# Side-chain changes in a nanobody designed against a bacterial cupin

A surface that mixes aromatic and aliphatic side chains with hydroxyls and charges poses a chemical problem: a binder must cover the nonpolar parts without leaving polar groups buried and unpartnered. The surface here belonged to an (S)-ureidoglycine aminohydrolase cupin domain-containing protein from an unclassified Bradyrhizobium. All structures and binding effects described below were computed, not measured.

Target sequence: MNRLIAFRDCQVEPAINTPFFAELLSGDPTTTAWRLAKTDDGQVSSGFWSATPAKWRMDYKVWEFCQILEGTCVITPDGGLPQEFGPGDTFVCEPGLCGTWEVTSLLKKAFVVRRV

Starting nanobody: QVKLEESGGGSVQAGGSLRLSCAASGHTSGIVVMGWFRQVPGKEREGVARIITDSGRTWYADSVRDRFTISQDNAKNTVYLQMNSLKLEDTAIYYCTLIRVSRNPRLGLTEVWGQGTQVTVSS

Predicted starting complex, target first:
Amino acid sequence: MNRLIAFRDCQVEPAINTPFFAELLSGDPTTTAWRLAKTDDGQVSSGFWSATPAKWRMDYKVWEFCQILEGTCVITPDGGLPQEFGPGDTFVCEPGLCGTWEVTSLLKKAFVVRRV
Amino acid sequence: QVKLEESGGGSVQAGGSLRLSCAASGHTSGIVVMGWFRQVPGKEREGVARIITDSGRTWYADSVRDRFTISQDNAKNTVYLQMNSLKLEDTAIYYCTLIRVSRNPRLGLTEVWGQGTQVTVSS
Repeated sequence: MNRLIAFRDCQVEPAINTPFFAELLSGDPTTTAWRLAKTDDGQVSSGFWSATPAKWRMDYKVWEFCQILEGTCVITPDGGLPQEFGPGDTFVCEPGLCGTWEVTSLLKKAFVVRRV
Repeated sequence: QVKLEESGGGSVQAGGSLRLSCAASGHTSGIVVMGWFRQVPGKEREGVARIITDSGRTWYADSVRDRFTISQDNAKNTVYLQMNSLKLEDTAIYYCTLIRVSRNPRLGLTEVWGQGTQVTVSS
């Protein structure tokens, strides 16, 4: 029984979205998710996500860890200051976070999402 | 490594038609999304139309819906934009785009842009 799942050479059918479903403020993005590992109860999922430039409103209903691998983004909580993230940066979006997500150059990130 | 060859631009009177072509060459494995953006000088680029080539699923900007049609010829790795009922505001540089999405997440998503072709609509 092998309980190690290495993502780096996995092959999966990516989930491609065009048009974009979020409340779009600018741009015309194509987004893609590669969902690679999920717990048996379905509460935690992980993989990679990419998007071409765009800006949209977010209302987080999940806990999400992100690591930026390529490109840049700006996250602005409502009532807060914009923060820019680039390759190597990590952050968490917690449930209740409302604000804007902006992809400023072709973005690739690793993610772990936990349903609450 | 993927290259895009655009053609079909030019000048036309308002109410006329043009057909743009974009041929992709090079290795296009994976899922491919092709389409057009346009740019009026001094303004941001605007998405016009896209097609996911394996499913045929399409998208259009509201400003061109019912006037423009995107289509494909997969044997030639080519997409077409039929532009009917052209208006003065359709004057722009039209850029073909290709997004390649690998089933290997390490390779990820790549985006290629054409050189652009001028479309000019006159009264």

Numbering was sequential along each chain and followed no antibody scheme. The nanobody initially met the target mainly through CDR3, with further contacts from CDR1, CDR2 and framework residue F37. Each trial placed mutations in the parent, the best nanobody up to that point, and was compared with it.

## Trial 1

The CDR3 mutations I99→K and E111→S were expected to hurt greatly. In the parent, I99 lay against target T30 and E111 against target T52, but the variant could not be docked reliably. A charge replacing a nonpolar contact may have been costly, although either mutation could have been responsible.

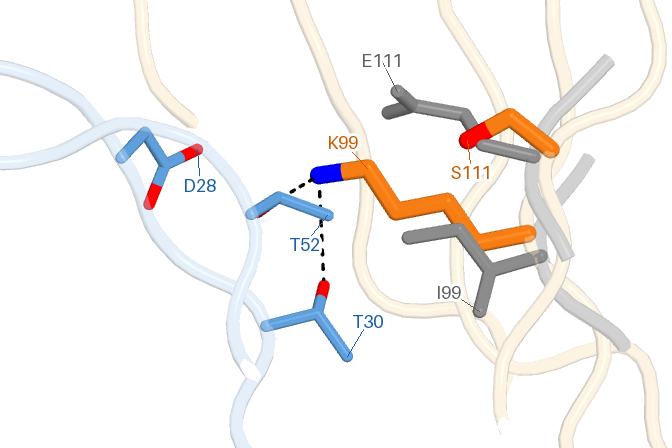
I99→K and E111→S near target D28, T30 and T52, with old side chains gray, new ones orange and target residues blue. Throughout, dashed lines are the polar contacts of just the one model drawn; a bond that most other predictions lack is treated as absent in the text.

## Trial 2

With R50→E in CDR2 and T110→V in CDR3, predicted binding was much weaker. Binder R50 had hydrogen-bonded to target T18 and the D28 backbone and formed a salt bridge with D28, whereas T110 only grazed target L106. No dependable complex emerged. Glutamate plausibly both forfeited those bonds and repelled the aspartate.

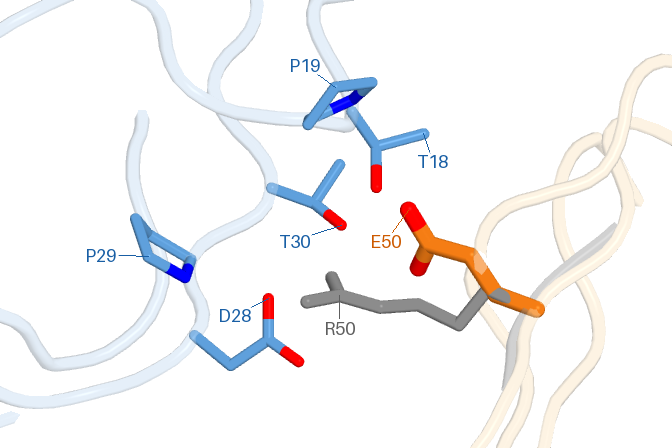
R50→E, laid onto the parent's pose, with target T18, D28 and T30.

## Trial 3

W59→R in CDR2, together with R103→F in CDR3, weakened predicted binding. The arginine at 59 gave up tryptophan's packing on target P19. Binder F103 kept the main-chain hydrogen bond to target V12 but could not replace the salt bridge to E13. Binder R50 also lost its bond to target T18, leaving several possible causes.

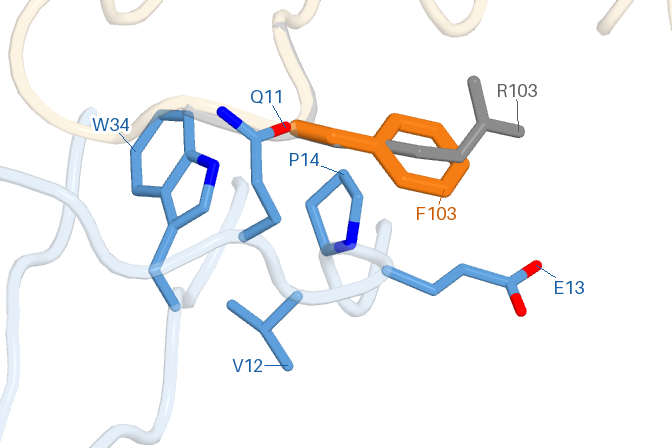
R103→F beside target V12, E13 and P14.

## Trial 4

The single CDR3 mutation L109→V was expected to help. Leucine had rested on target S50 and L106; valine retained L106 and met W34 in place of S50. The shorter, branched side chain probably fitted better between these two hydrophobic residues. This variant became the parent.

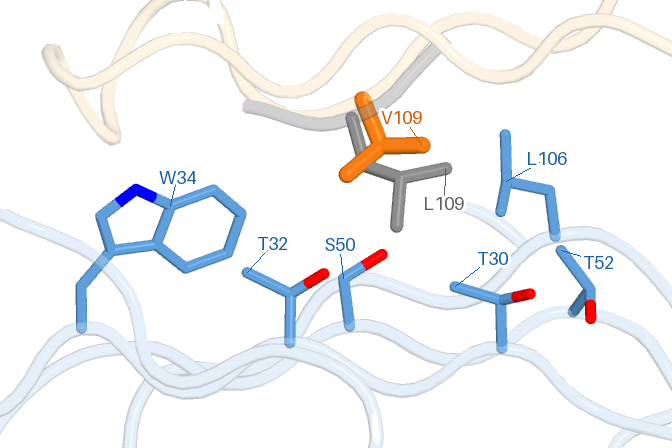
L109→V among target W34, S50 and L106.

## Trial 5

Predicted binding was weaker after R106→H and V109→Q, both in CDR3. The histidine kept the backbone bond to target K108, added one to the R8 backbone and packed on R8 and F48. The glutamine hydrogen-bonded to target T32 but left W34, and binder W59 lost contact with target D28. The new polar bonds may not have repaid the lost packing.

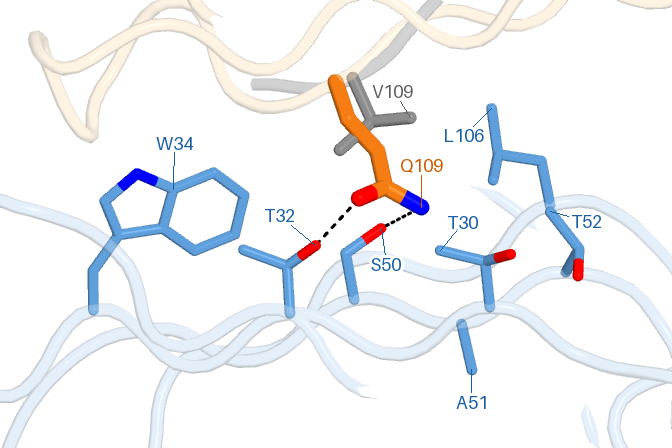
V109→Q near target T32, W34, S50 and L106.

## Trial 6

Introducing V101→F and S102→F into CDR3 was expected to hurt severely. Binder V101 had nestled among target P14, I16, T32 and W34, while the S102 backbone bonded to W34. The variant had no credible placement on the target. Two adjacent rings may have been too bulky for this close-fitting stretch.

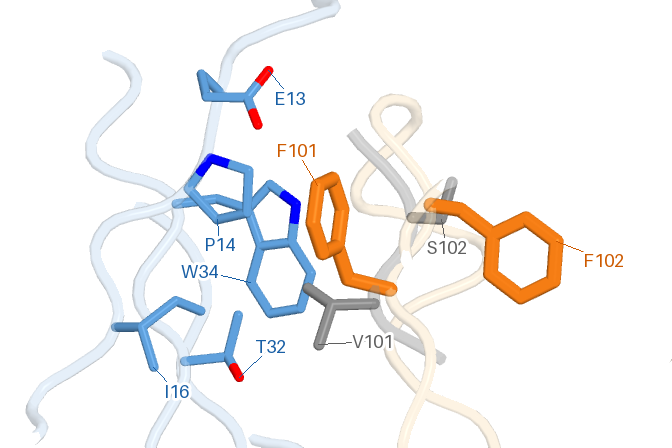
V101→F and S102→F with target P14, I16, T32 and W34.

## Trial 7

R50→F in CDR2 and I99→L in CDR3 gave weaker predicted binding. In this parent, R50 hydrogen-bonded to target T30 and the D28 backbone; phenylalanine, which has no side-chain donor, made no lasting contact. Binder L99 kept target T30 and also reached T52, so position 50 seemed the likelier source of the loss.

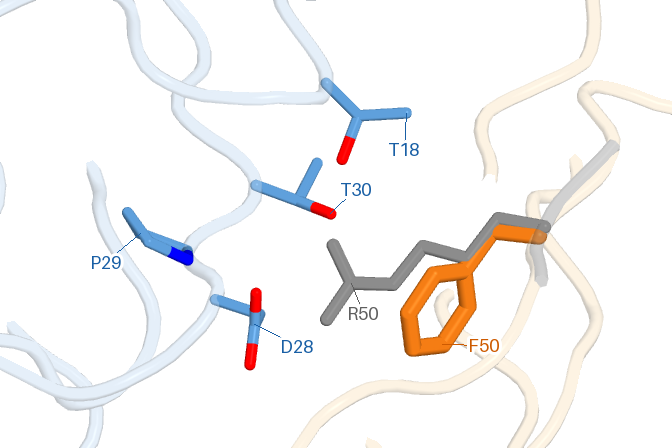
R50→F opposite target T18, D28 and T30.

## Trial 8

The CDR3 pair N104→K and P105→Y left predicted binding essentially unchanged, and the parent was retained. The lysine gave up asparagine's contact with target Q11. The tyrosine preserved proline's contacts with target W34, F48 and K108 and added F7 and L36, while binder R57 gained a bond to the target T18 backbone. A ring evidently fitted at 105, without net benefit in this pairing.

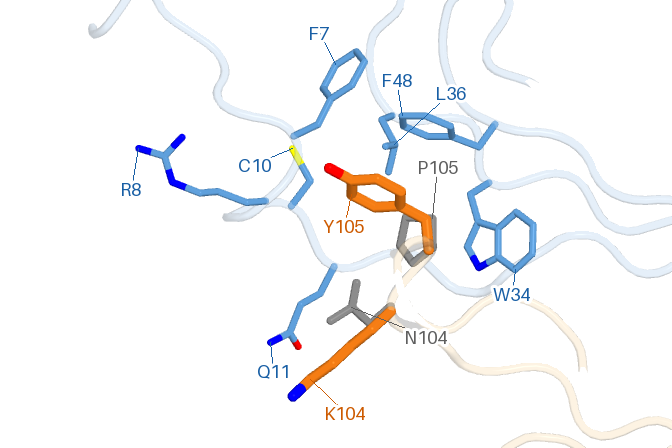
N104→K and P105→Y near target F7, Q11, W34, L36 and F48.

## Trial 9

I31→L in CDR1, combined with R103→I in CDR3, was expected to hurt. Binder L31 covered target P14 and I16 just as isoleucine had. Binder I103 retained the main-chain bond to target V12 and touched Q11, but the E13 salt bridge was gone. As in trial 3, removing that charge accompanied a setback, here despite a salt bridge forming between binder R50 and target D28.

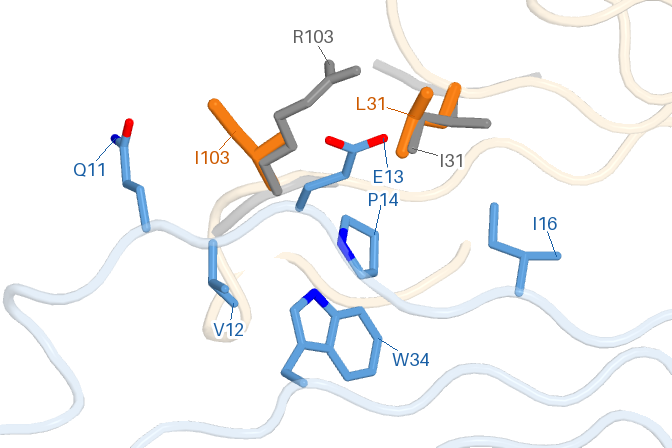
I31→L and R103→I with target Q11, V12, E13, P14 and I16.

## Trial 10

Predicted binding became far weaker with S102→V and N104→L in CDR3. The parent's S102 backbone had bonded to target W34, and N104 had leaned on target Q11. Both polar side chains became hydrophobic, perhaps disfavoring the loop's bound shape, but no trustworthy complex was obtained to show the cause.

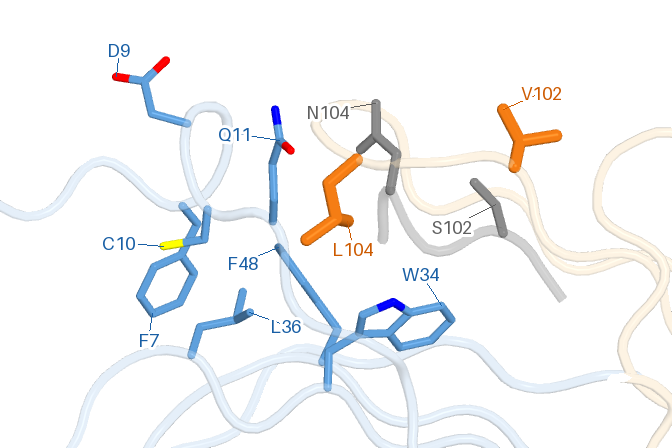
S102→V and N104→L near target C10, Q11 and W34.

## Trial 11

R57→E in CDR2 and S102→F in CDR3 were together expected to hurt. Binder R57 had merely brushed target I16, and glutamate held no persistent contact. Binder F102 preserved the backbone bond to target W34, and binder R50 gained a salt bridge to target D28. These contacts did not explain the decline.

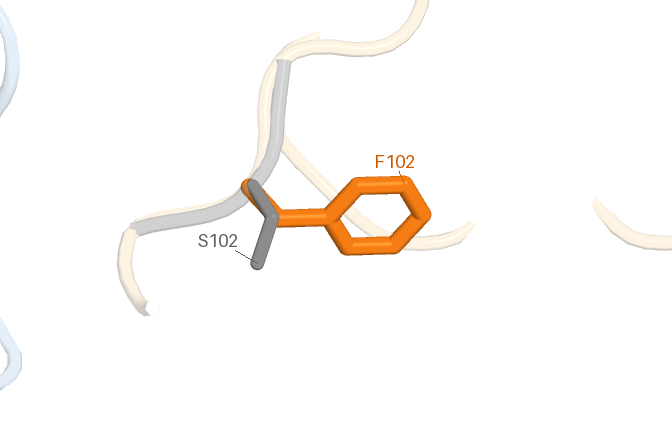
S102→F, with no target residue near enough to be drawn.

## Trial 12

With I99→L and P105→G in CDR3, predicted binding was stronger. The leucine extended packing from target T30 to T52. The glycine surrendered proline's packing on target W34 and F48 and its bond to K108. Elsewhere, binder N104 bonded to the target R8 backbone and binder I52 met target I16, although binder V101 left target T32 and binder D54 approached the like-charged target E13. Better packing at 99 or a more flexible loop could have contributed, and both mutations were carried forward.

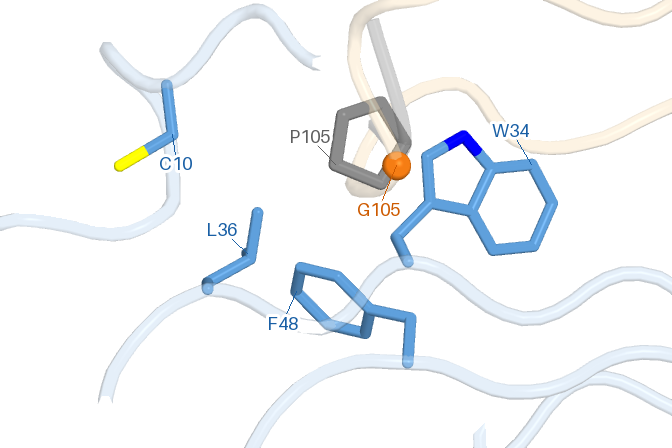
P105→G beside target C10, W34, L36 and F48.

## Trial 13

The CDR3 mutations L107→R and V109→Y made predicted binding much weaker. The arginine added a backbone bond to target K108. The tyrosine spread over target T30 to T32, W34, S50 to T52 and L106, forming hydrogen bonds as well. However, binder I52, W59 and R106 lost packing on target I16, T18 and R8, respectively. The large ring may have wedged the rest of the interface out of position.

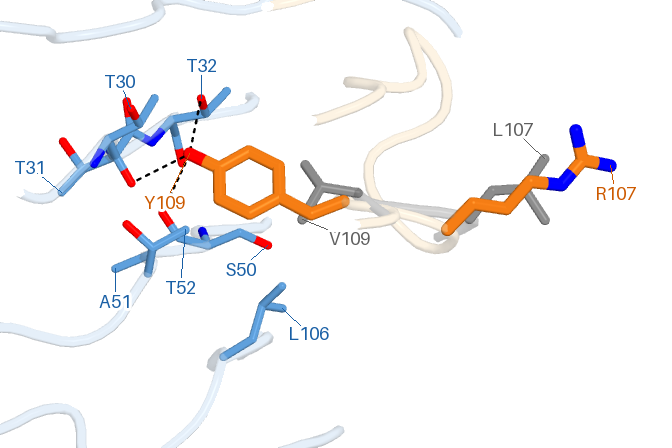
L107→R and V109→Y with target T30, T32, S50, T52 and L106.

## Trial 14

A large loss of predicted binding followed N104→D and E111→P in CDR3. Aspartate, lacking asparagine's amide donor, lost the bond to the target R8 backbone. Proline packed on target L106 but may have distorted the loop's base. Binder I31 left target P14 and I16, and binder F37 left target D28. New contacts from binder V32 to target I16 and binder R50 to target D28 apparently did not compensate.

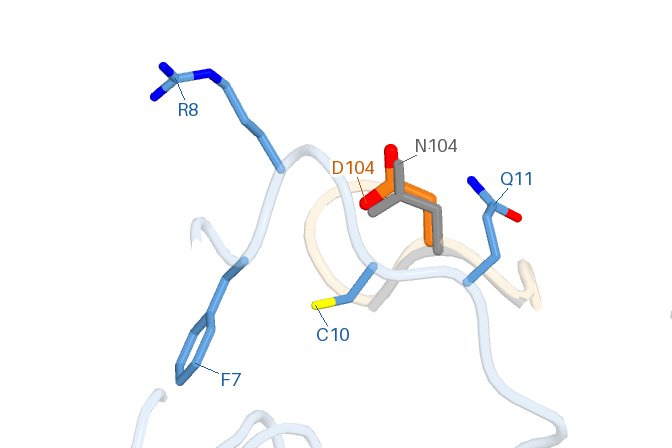
N104→D near target F7, R8, C10 and Q11.

## Trial 15

L99→R and G105→A, both in CDR3, were expected to hurt badly. The arginine only skimmed target T30 and T52, where leucine had packed. The alanine restored proline-like contacts with target W34, F48 and K108, while binder N104, R106 and V109 lost contacts with target R8, F48 and S50, respectively. Together with trial 1, this suggested that position 99 tolerated positive charge poorly.

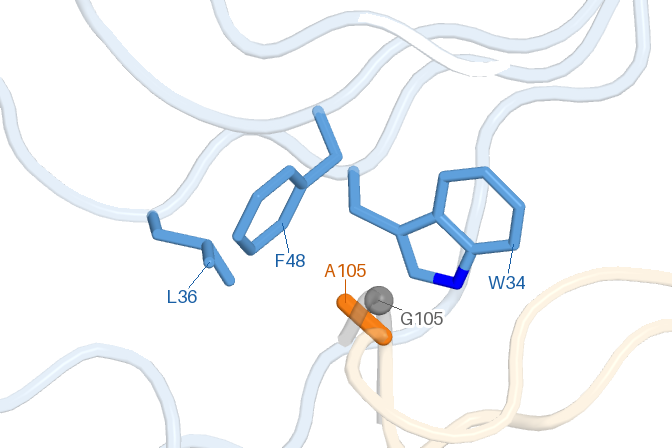
G105→A facing target W34, L36 and F48.

## Trial 16

The reversion G105→P made no appreciable difference to predicted binding, so glycine stayed. Proline packed on target W34, L36 and F48 and bonded through its backbone to K108, but binder N104 and R106 lost their contacts with target R8, and R106 also left target F48. The exchange seemed roughly even, implying that I99→L had supplied most of the gain in trial 12.

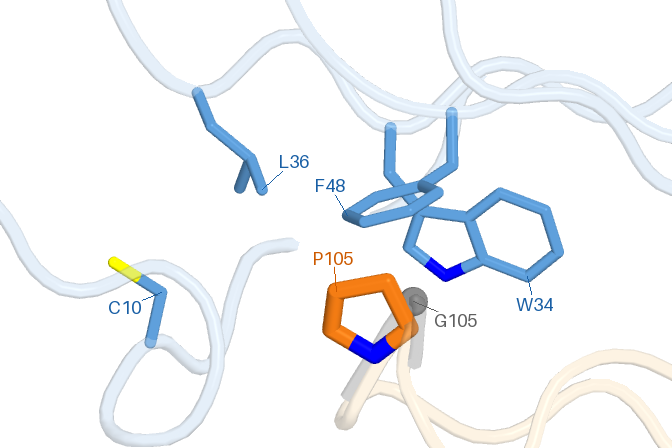
G105→P with target C10, W34, L36 and F48.

## Trial 17

V101→I and S102→Q in CDR3 strengthened predicted binding. Valine had touched target P14 and I16; the slightly larger isoleucine also reached T32 and W34. Glutamine kept the backbone bond to target W34. Binder G105 and R106 gained bonds to the target backbone at C10 and R8, and binder L107 packed on target W34. Binder D54 moved away from target E13, though binder I52 and R103 lost some packing. Fuller packing at 101 was a plausible but unisolated cause, and both mutations were kept.

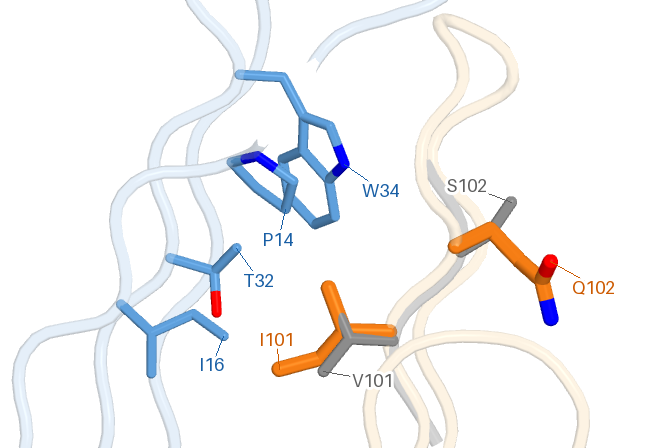
V101→I and S102→Q among target P14, I16, T32 and W34.

## What the predictions favored

The best design came from trial 17 and carried I99→L, V101→I, S102→Q, P105→G and L109→V. Its modelled interface was confident, and its predicted binding was far stronger than that of the starting nanobody.

Final nanobody: QVKLEESGGGSVQAGGSLRLSCAASGHTSGIVVMGWFRQVPGKEREGVARIITDSGRTWYADSVRDRFTISQDNAKNTVYLQMNSLKLEDTAIYYCTLLRIQRNGRLGVTEVWGQGTQVTVSS

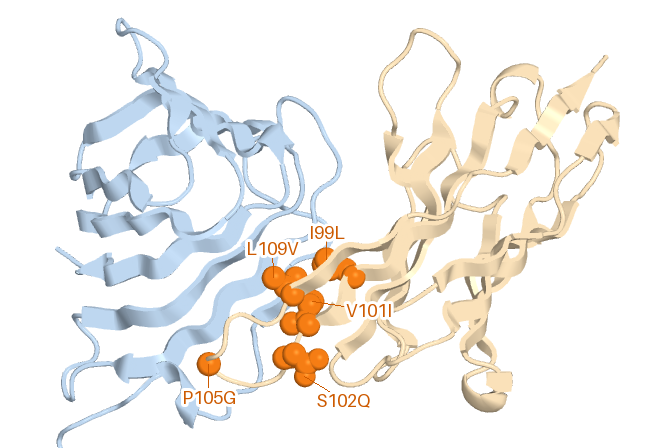
The final complex, with the target pale blue, the binder pale orange and side chains differing from the start as orange spheres.

The predictions favored moderately sized aliphatic side chains in CDR3: leucine at 99 over target T30 and T52, isoleucine at 101 among target P14, I16, T32 and W34, and valine at 109 against target W34. Binder L107 also covered target W34, F48 and L69. Around this core, binder I31 packed on target P14 and I16, binder W59 on target P19, and binder F37 on target D28.

Arginine was preferred at binder 50, hydrogen-bonding near target T18 and D28, and at 103, pairing with target E13. The salt bridge to D28 was not itself decisive, since it appeared in several poorer variants and was absent from the final design. Binder 102 contacted the target through its backbone and fared best in designs with polar side chains there, while 105 accepted glycine or proline about equally.

Although the evidence came from paired mutations, the predictions argued against positive charge at binder 99, aromatic bulk at 101 or 109, glutamine at 109, hydrophobic residues at 102, and removing either R50 or R103. They favored a close fit across the whole site over extra contacts at any one position.